Designing a minibinder against a bacterial 5-carboxymethyl-2-hydroxymuconate Delta-isomerase

Target sequence: MPHLILECSDNVASAVDFNPLFKTLHQLLADKLPTQITSCKSRIAVYDKYFIGNDFDNGSFVHLTIKILPGRTNELKSKLAQQILDILSAIICRCNFSKTAMSVEILDLSSQYFKK

Starting binder: GHHHESALERALDLLEIAFSGYGRRNPRSPSDEAFLDALFEHALRSLRRAYPGDEAAVAEYRRSFERLRREYQ

Folding the sequences together gives this model.
Amino acid sequence: MPHLILECSDNVASAVDFNPLFKTLHQLLADKLPTQITSCKSRIAVYDKYFIGNDFDNGSFVHLTIKILPGRTNELKSKLAQQILDILSAIICRCNFSKTAMSVEILDLSSQYFKK
Amino acid sequence: GHHHESALERALDLLEIAFSGYGRRNPRSPSDEAFLDALFEHALRSLRRAYPGDEAAVAEYRRSFERLRREYQ
Repeated sequence: MPHLILECSDNVASAVDFNPLFKTLHQLLADKLPTQITSCKSRIAVYDKYFIGNDFDNGSFVHLTIKILPGRTNELKSKLAQQILDILSAIICRCNFSKTAMSVEILDLSSQYFKK
Repeated sequence: GHHHESALERALDLLEIAFSGYGRRNPRSPSDEAFLDALFEHALRSLRRAYPGDEAAVAEYRRSFERLRREYQ
């Protein structure tokens, strides 16, 4: 049921292998929500056309959206999102993208969420 | 003092989570090793900023990283 959607500029996608990040994030969510690790699904959307702020030069960005079943407290979601941002920052900064715009949010799935 | 242990404890907790998905049936690839190294170095920089000159904390953190690496081959 957790869905992880990572959106990034193509300069980041070409430099970073995100599979180890997703593996760690799945384990983290399994331990902390909690949830079953087999329920976590991650994907990357890569954008070759984007505009950041008022800068005409191409920059870089990474935005991670995590959708989970409702019922967890805002305190838990906030603490977890901050921890996940630190993990993401570690990967991105290692690749000389320390100026990359980075963001993480955790959202509740709709009450009309259905799966097979 | 004890105020330093909170940042060290957070760093070690994250490392244990990152390693805990690996074992004989799920070995680490070279990409996994690079990721774990990046986490270690990032947290080490943060630890040094939080506790300048505390080489005992750094040594403990480094020993714990190497222990986890052996345990979760």

All structures and outcomes here are computed rather than measured, with each effect judged by comparing predicted interfaces.

Round 1. Does changing the binder's Ser31 to Gln, Asp32 to Asn, Phe35 to Leu and His42 to Phe improve binding?

Result: No, a large regression is predicted. In the starting binder's second helix, Ser31 hydrogen-bonds to target Asp17, His42 touches target Ala90, and Phe35 nestles among target Pro20, Leu21, Thr24, Ile87 and Ile91. The variant cannot be placed reliably, so its contacts are unknown. Here and after any setback, the changes are dropped.

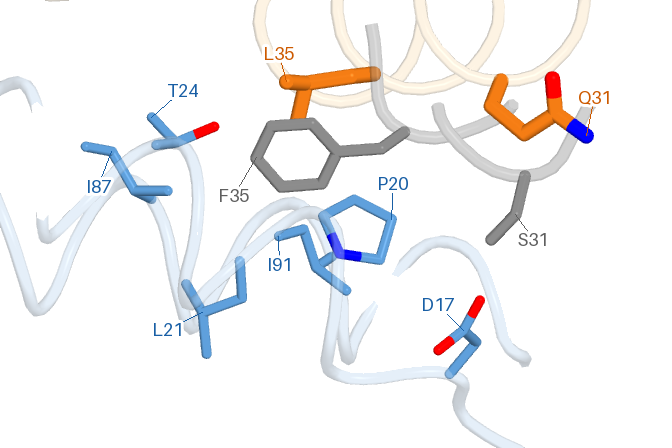
Phe35 to Leu and Ser31 to Gln near target Asp17, Pro20 and Ile91, with old side chains gray, new ones orange and target residues blue. Here and below, any dashes link polar atoms that lie close in one sampled model; the description keeps to bonds found in a majority of the models.

Round 2. Would changing binder Asn26 to Gln and Phe35 to Leu make a stronger or a weaker candidate?

Result: Much weaker, the prediction suggests. Leu35 keeps target Pro20, Leu21 and Ile91 but loses Thr24 and Ile87. Loop position 26 has little contact either way, so the likelier cause is that leucine underfills this mostly hydrophobic patch.

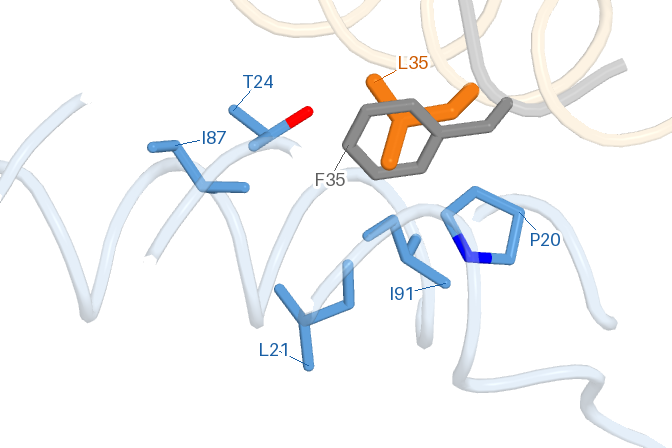
Phe35 to Leu among target Pro20, Leu21, Thr24, Ile87 and Ile91.

Round 3. Should changing binder Phe35 to Trp and Leu39 to Phe be considered a downgrade?

Result: Yes, a large predicted downgrade. Trp35 loses target Leu21, while Phe39, a helical turn along, adds target Ala90 to its Ile87 contact. Binder Ile17 leaves target Gln27. Despite new contacts elsewhere, the enlarged side chains may fit less snugly.

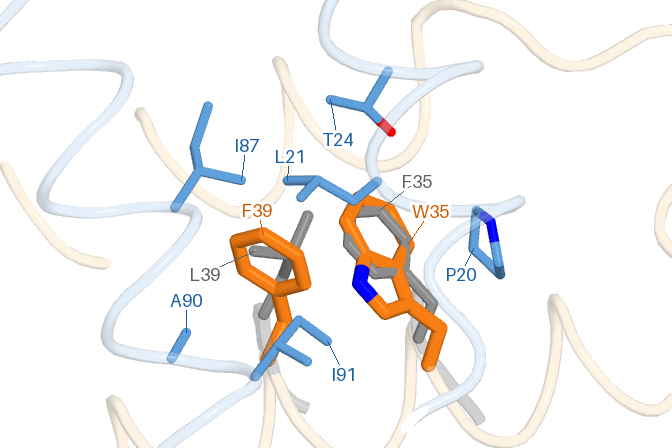
Phe35 to Trp and Leu39 to Phe beside target Leu21, Ile87 and Ala90.

Round 4. Does changing binder Tyr22 to Leu and His42 to Tyr improve binding?

Result: Yes, an improvement is predicted, and both changes are kept. Position 22, in the first helix, trades target Lys23 for Pro20, a natural nonpolar partner for leucine. Where His42 rested only on target Ala90, Tyr42 also covers Asp86 and Ser89 and hydrogen-bonds to Asp86. Either change could be responsible.

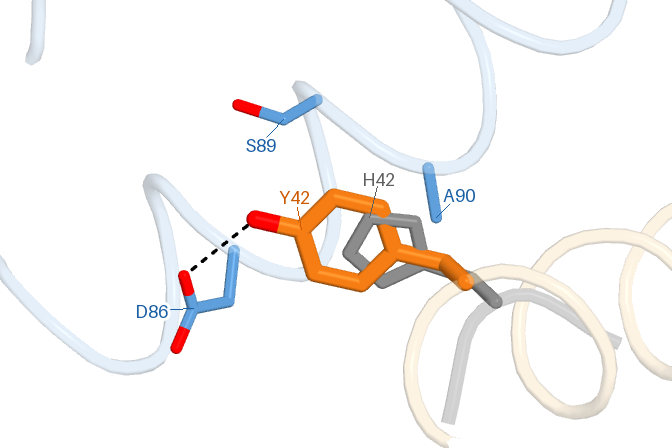
His42 to Tyr beside target Asp86, Ser89 and Ala90.

Round 5. Would changing binder Ile17 to His and Ala18 to Tyr make a stronger or a weaker candidate?

Result: Much weaker, as modelled. In the first helix, His17 keeps target Leu28, adds Gln27 and hydrogen-bonds to Asp31, while Tyr18 presses on target Thr24. However, binder Leu14, Leu22 and Leu39 lose target Asp86, Pro20 and Ala90, respectively. The added bulk may unseat the helix.

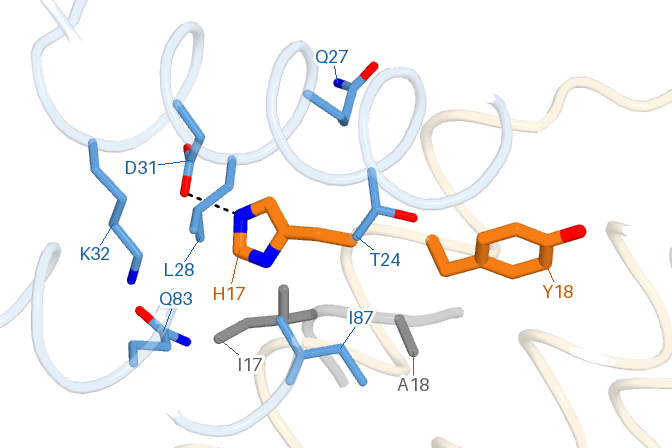
Ile17 to His and Ala18 to Tyr near target Thr24, Gln27, Leu28 and Asp31.

Round 6. Is changing binder Ser31 to Asp, Asp32 to Gly, Phe35 to Leu and Asp37 to Gly a downgrade from the best design so far?

Result: Yes, a large one is predicted. Binder Asp31 replaces the hydrogen bond to target Asp17 with a like-charge encounter, Gly32 forfeits a salt bridge to target Lys23, and Leu35 retains only target Pro20 and Ile91. The glycines may also loosen the helix.

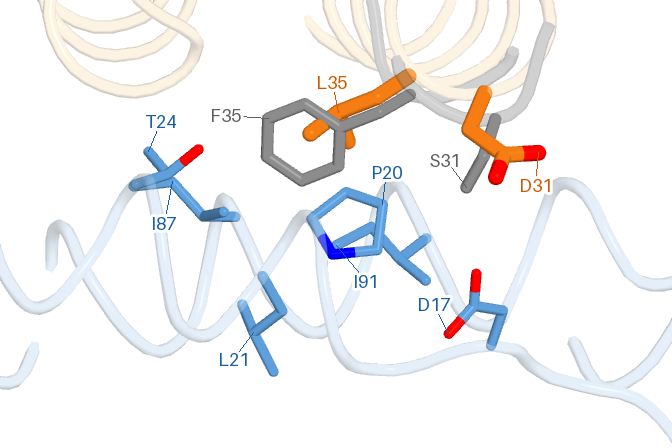
Phe35 to Leu and Ser31 to Asp near target Asp17, Pro20 and Ile91.

Round 7. Does changing binder Leu14 to Ile, Gly21 to Ala, Arg25 to Glu and Ala57 to Lys improve binding?

Result: Yes, the prediction improves, and all are carried forward. Ile14, in the first helix, shifts from target Asp86 to the more suitably hydrophobic Ile87, and Ala21 meets target Gln27. In the loop, Glu25 turns repulsion from target Lys23 into a salt bridge. Lys57 has no lasting target contact. Binder Asp13 gains bonds to target Lys32 and Gln83, though Tyr42 loses its hydrogen bond. The credit cannot be divided.

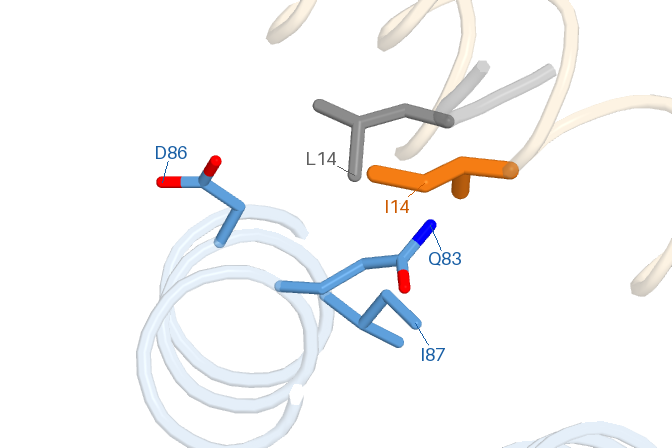
Leu14 to Ile beside target Gln83, Asp86 and Ile87.

Round 8. Would changing binder Arg10 to Val, Ile17 to Leu, Phe35 to Met and Leu39 to Phe make a stronger or a weaker candidate?

Result: Much weaker, by prediction. Met35 holds only target Pro20 and Ile91, while Phe39 spreads onto Thr24, Ala90 and Ile91. Leu17 adds target Thr24, position 10 remains marginal, and binder Asp13 loses its new bonds. A ring at 39 apparently cannot stand in for one at 35.

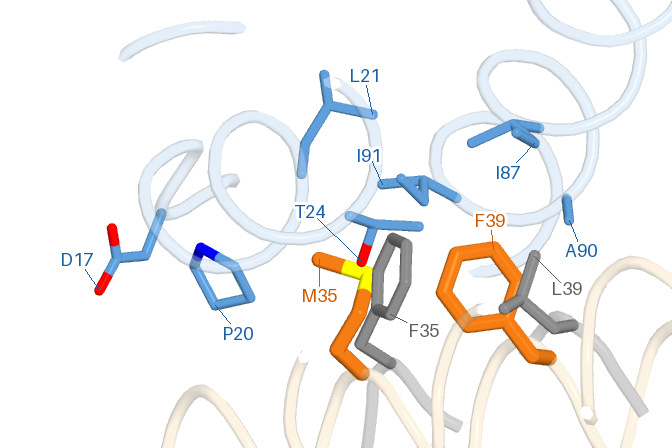
Phe35 to Met and Leu39 to Phe near target Pro20, Thr24, Ile87 and Ile91.

Round 9. Should changing binder Ser20 to Arg and Ala21 to Gly be considered a downgrade?

Result: No, a predicted upgrade, and both changes stay. Ser20, in the first helix, only grazed target Gln27. The longer, positive Arg20 lies against it and forms a salt bridge with target Asp31. Gly21 gives up its packing on Gln27, so arginine is the more plausible contributor.

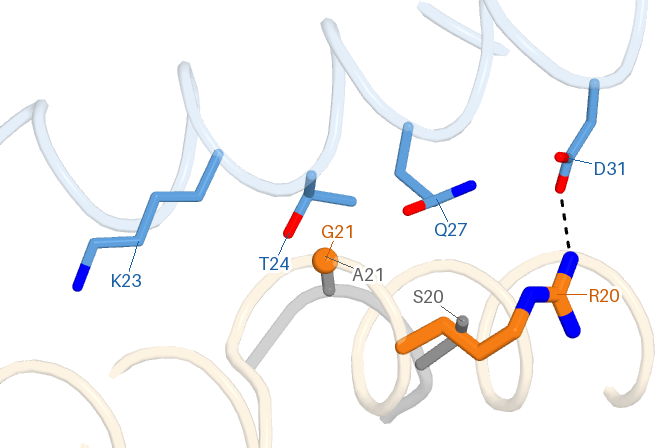
Ser20 to Arg and Ala21 to Gly near target Gln27 and Asp31.

Round 10. Does changing binder Ala18 to Leu, Leu39 to Tyr, Glu41 to Lys and Tyr42 to His improve binding?

Result: No, a regression is predicted. Leu18 gains target Thr24, Tyr39 gains Ala90, and His42 hydrogen-bonds to Asp86. But Lys41 abandons the salt bridge to target Arg94, and binder Ala34 loses its backbone hydrogen bond there. Releasing that arginine may outweigh the gains.

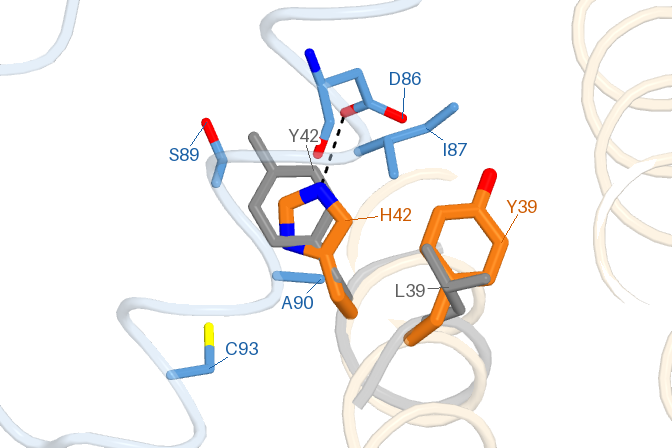
Tyr42 to His and Leu39 to Tyr beside target Asp86, Ile87 and Ala90.

Round 11. Would changing binder Glu5 to Tyr, Asp32 to Asn, Asp37 to Arg and Ala38 to Trp make a stronger or a weaker candidate?

Result: Much weaker, the modelling suggests. Tyr5 swaps a salt bridge to target Lys79 for a hydrogen bond and packing, Asn32 loses the bridge to target Lys23, and Arg37 finds no partner. Trp38 extends from target Arg94 to Cys93 and Ala90's backbone, perhaps levering the helix away, since binder Ser31, Ala34 and Phe35 all lose contacts.

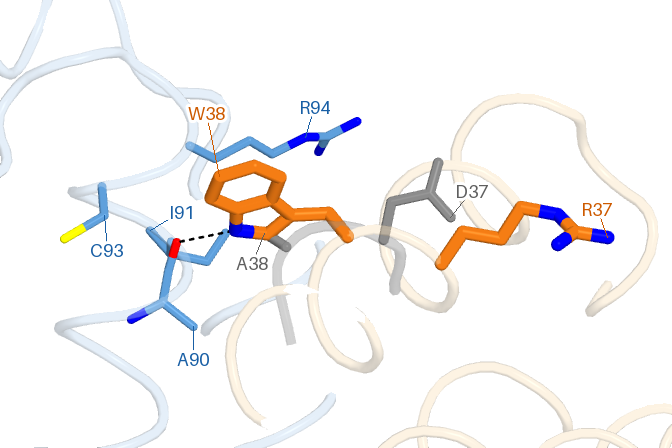
Ala38 to Trp and Asp37 to Arg near target Ala90, Cys93 and Arg94.

Round 12. Is changing binder Gly21 to Gln and Phe35 to Lys a downgrade from the best design so far?

Result: Yes, a large predicted downgrade. No dependable binding arrangement emerges. Gly21 only skimmed the target, whereas Phe35 filled its hydrophobic patch, where burying lysine's charge would probably be costly.

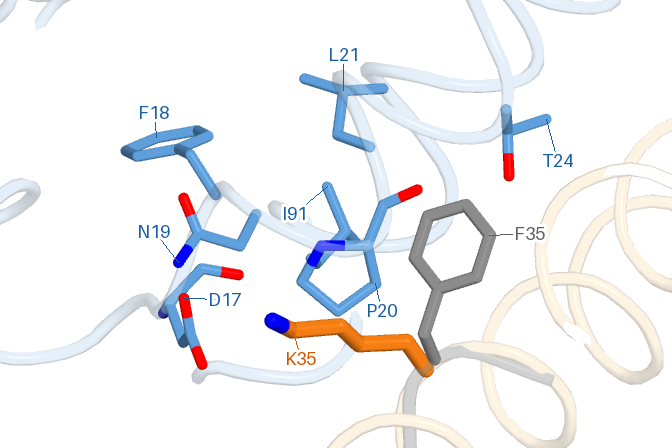
Phe35 to Lys, overlaid on the earlier design's pose, near target Pro20, Leu21, Thr24 and Ile91.

Round 13. Does changing binder Gly21 to Ala and Leu22 to Tyr improve binding?

Result: No, a large regression is predicted. Ala21 gains packing on target Lys23 and Gln27. Leu22 touched both target Pro20 and Lys23, but Tyr22 keeps only Lys23. Since Ala21 was part of round 7's improvement, suspicion falls more on the tyrosine.

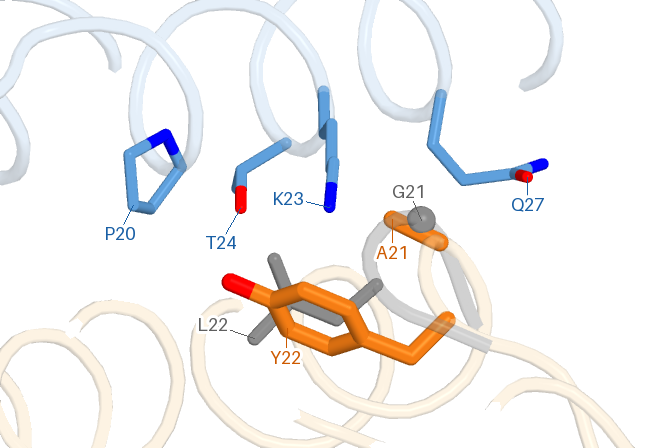
Leu22 to Tyr and Gly21 to Ala near target Pro20, Lys23 and Gln27.

Round 14. Would changing binder Leu22 to Lys and Leu39 to Ile make a stronger or a weaker candidate?

Result: Much weaker, as computed. Lys22 leaves target Pro20 and only brushes Lys23, whose charge it shares. Ile39 preserves the contact with target Ile87, so position 22 seems the likelier problem.

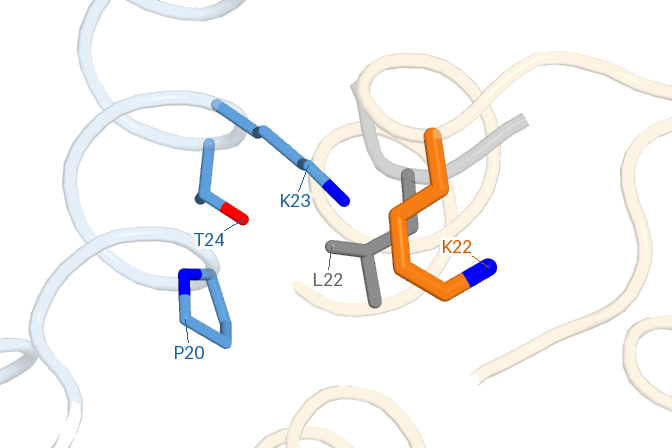
Leu22 to Lys beside target Pro20, Lys23 and Thr24.

Round 15. Should changing binder Phe35 to Tyr, Leu39 to Asn, Tyr42 to Met and Arg45 to Tyr be considered a downgrade?

Result: Yes, a large one in the prediction. The binder shifts on the target. Tyr35 ends up on target Lys23 and Thr24, Asn39 hydrogen-bonds to Thr24, Met42 takes over Ile87 and Ile91, and Tyr45 covers Ala90, Cys93 and Arg94. Binder Glu5 and Leu22 lose their partners. Polar groups at 35 and 39 may suit the hydrophobic patch poorly.

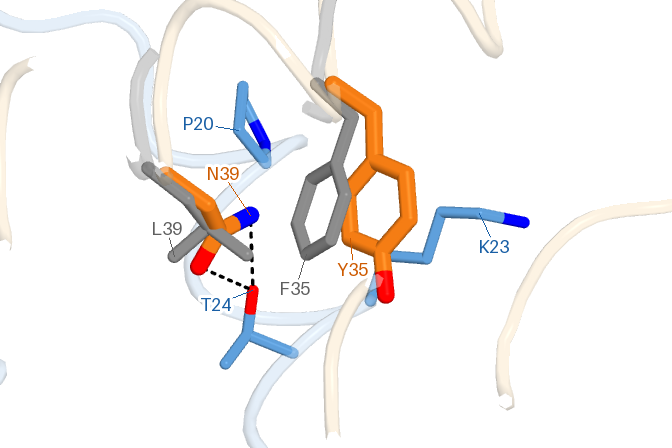
Phe35 to Tyr and Leu39 to Asn near target Pro20, Lys23 and Thr24, with the old binder overlaid on the new pose.

Round 16. Does changing binder Leu22 to Glu and Tyr42 to Phe improve binding?

Result: No, a large regression is predicted. Glu22 keeps target Pro20 and forms a salt bridge with Lys23, and Phe42 touches the same residues as tyrosine. These contacts do not explain the drop, although binder Glu5 and Ala34 lose their bonds to target Lys79 and Arg94.

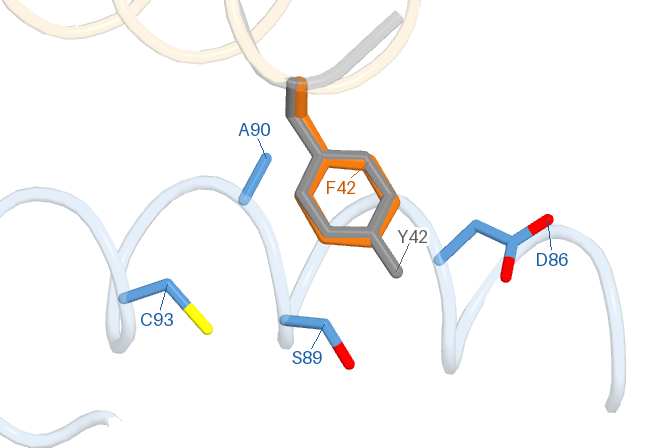
Tyr42 to Phe beside target Asp86, Ser89 and Ala90.

Round 17. Would changing binder Glu5 to Gln and Ile17 to Tyr make a stronger or a weaker candidate?

Result: Weaker, the prediction suggests. Tyr17 reaches beyond target Gln27 and Leu28 to Asp31 and Lys32, hydrogen-bonding to Asp31. Neutral Gln5 loses the salt bridge to target Lys79, and binder Leu39 leaves target Ile87. The wider reach seemingly fails to repay these losses.

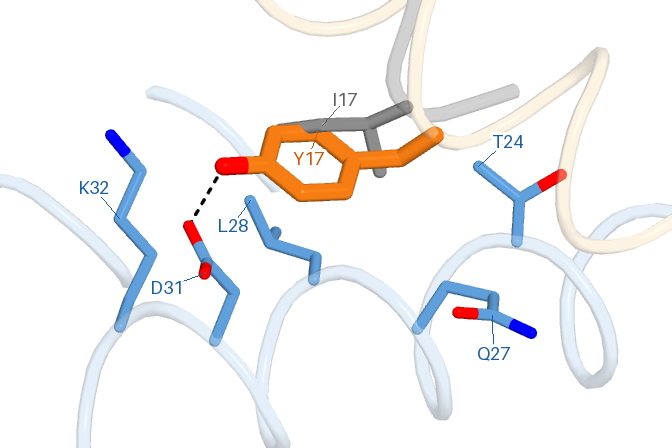
Ile17 to Tyr near target Gln27, Leu28, Asp31 and Lys32.

Round 18. Is changing binder Ile17 to Phe and Phe35 to Leu a downgrade from the best design so far?

Result: Yes, a large predicted downgrade. Phe17 adds target Asp31 and Lys32, but Leu35 loses Thr24 and Ile87, and binder Glu5, Ala34 and Tyr42 shed contacts too. Leucine again appears too small for the patch.

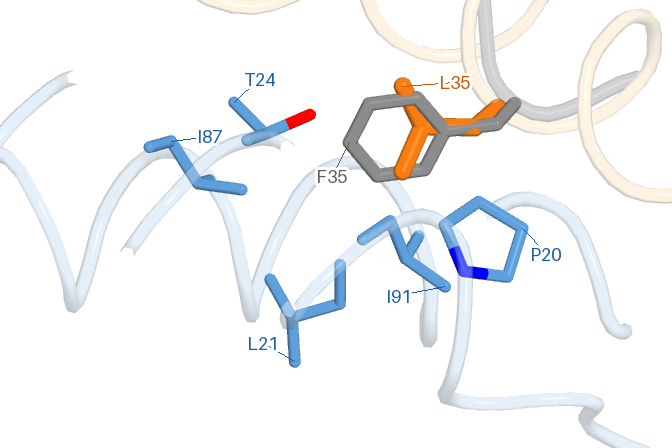
Phe35 to Leu among target Pro20, Leu21, Thr24, Ile87 and Ile91.

The best design overall comes from round 9 and builds on rounds 4 and 7. It is predicted to bind far better than the starting binder, with a confidently modelled interface.

Final binder: GHHHESALERALDILEIAFRGLGRENPRSPSDEAFLDALFEYALRSLRRAYPGDEAKVAEYRRSFERLRREYQ

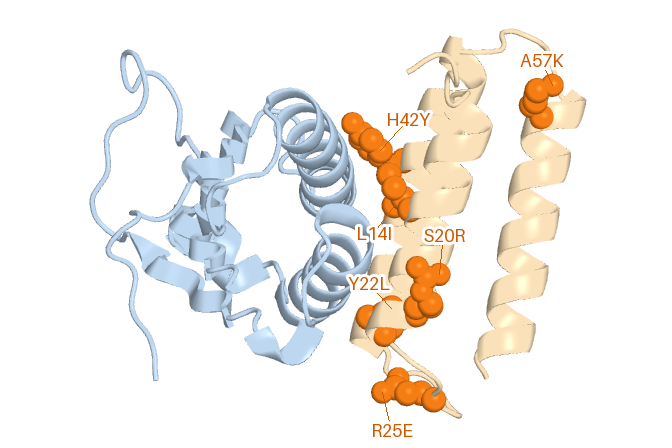
The final complex, with the target pale blue, the binder pale orange and side chains that differ from the start as orange spheres.

The predictions favor a hydrophobic center built on binder Phe35, set among target Pro20, Leu21, Thr24, Ile87 and Ile91. Every variant replacing it fared far worse, though always alongside other changes. Around it they favor moderately sized aliphatic side chains: Ile14 and Leu39 on target Ile87, Ile17 on target Gln27 and Leu28, and Leu22 on target Pro20 and Lys23. Binder Tyr42 adds a broad aromatic contact over target Asp86, Ser89 and Ala90.

At the rim, the predictions favor complementary charges: binder Glu5, Asp13, Asp32 and Glu41 pair with target Lys79, Lys32, Lys23 and Arg94, respectively, and binder Arg20 with target Asp31. Small, neutral Ser31 suits target Asp17. They discourage like charges near target Asp17, Lys23 or Arg94, polar groups in the hydrophobic center, and extra bulk at binder positions 17, 18, 38 and 39, where new contacts repeatedly came with losses elsewhere.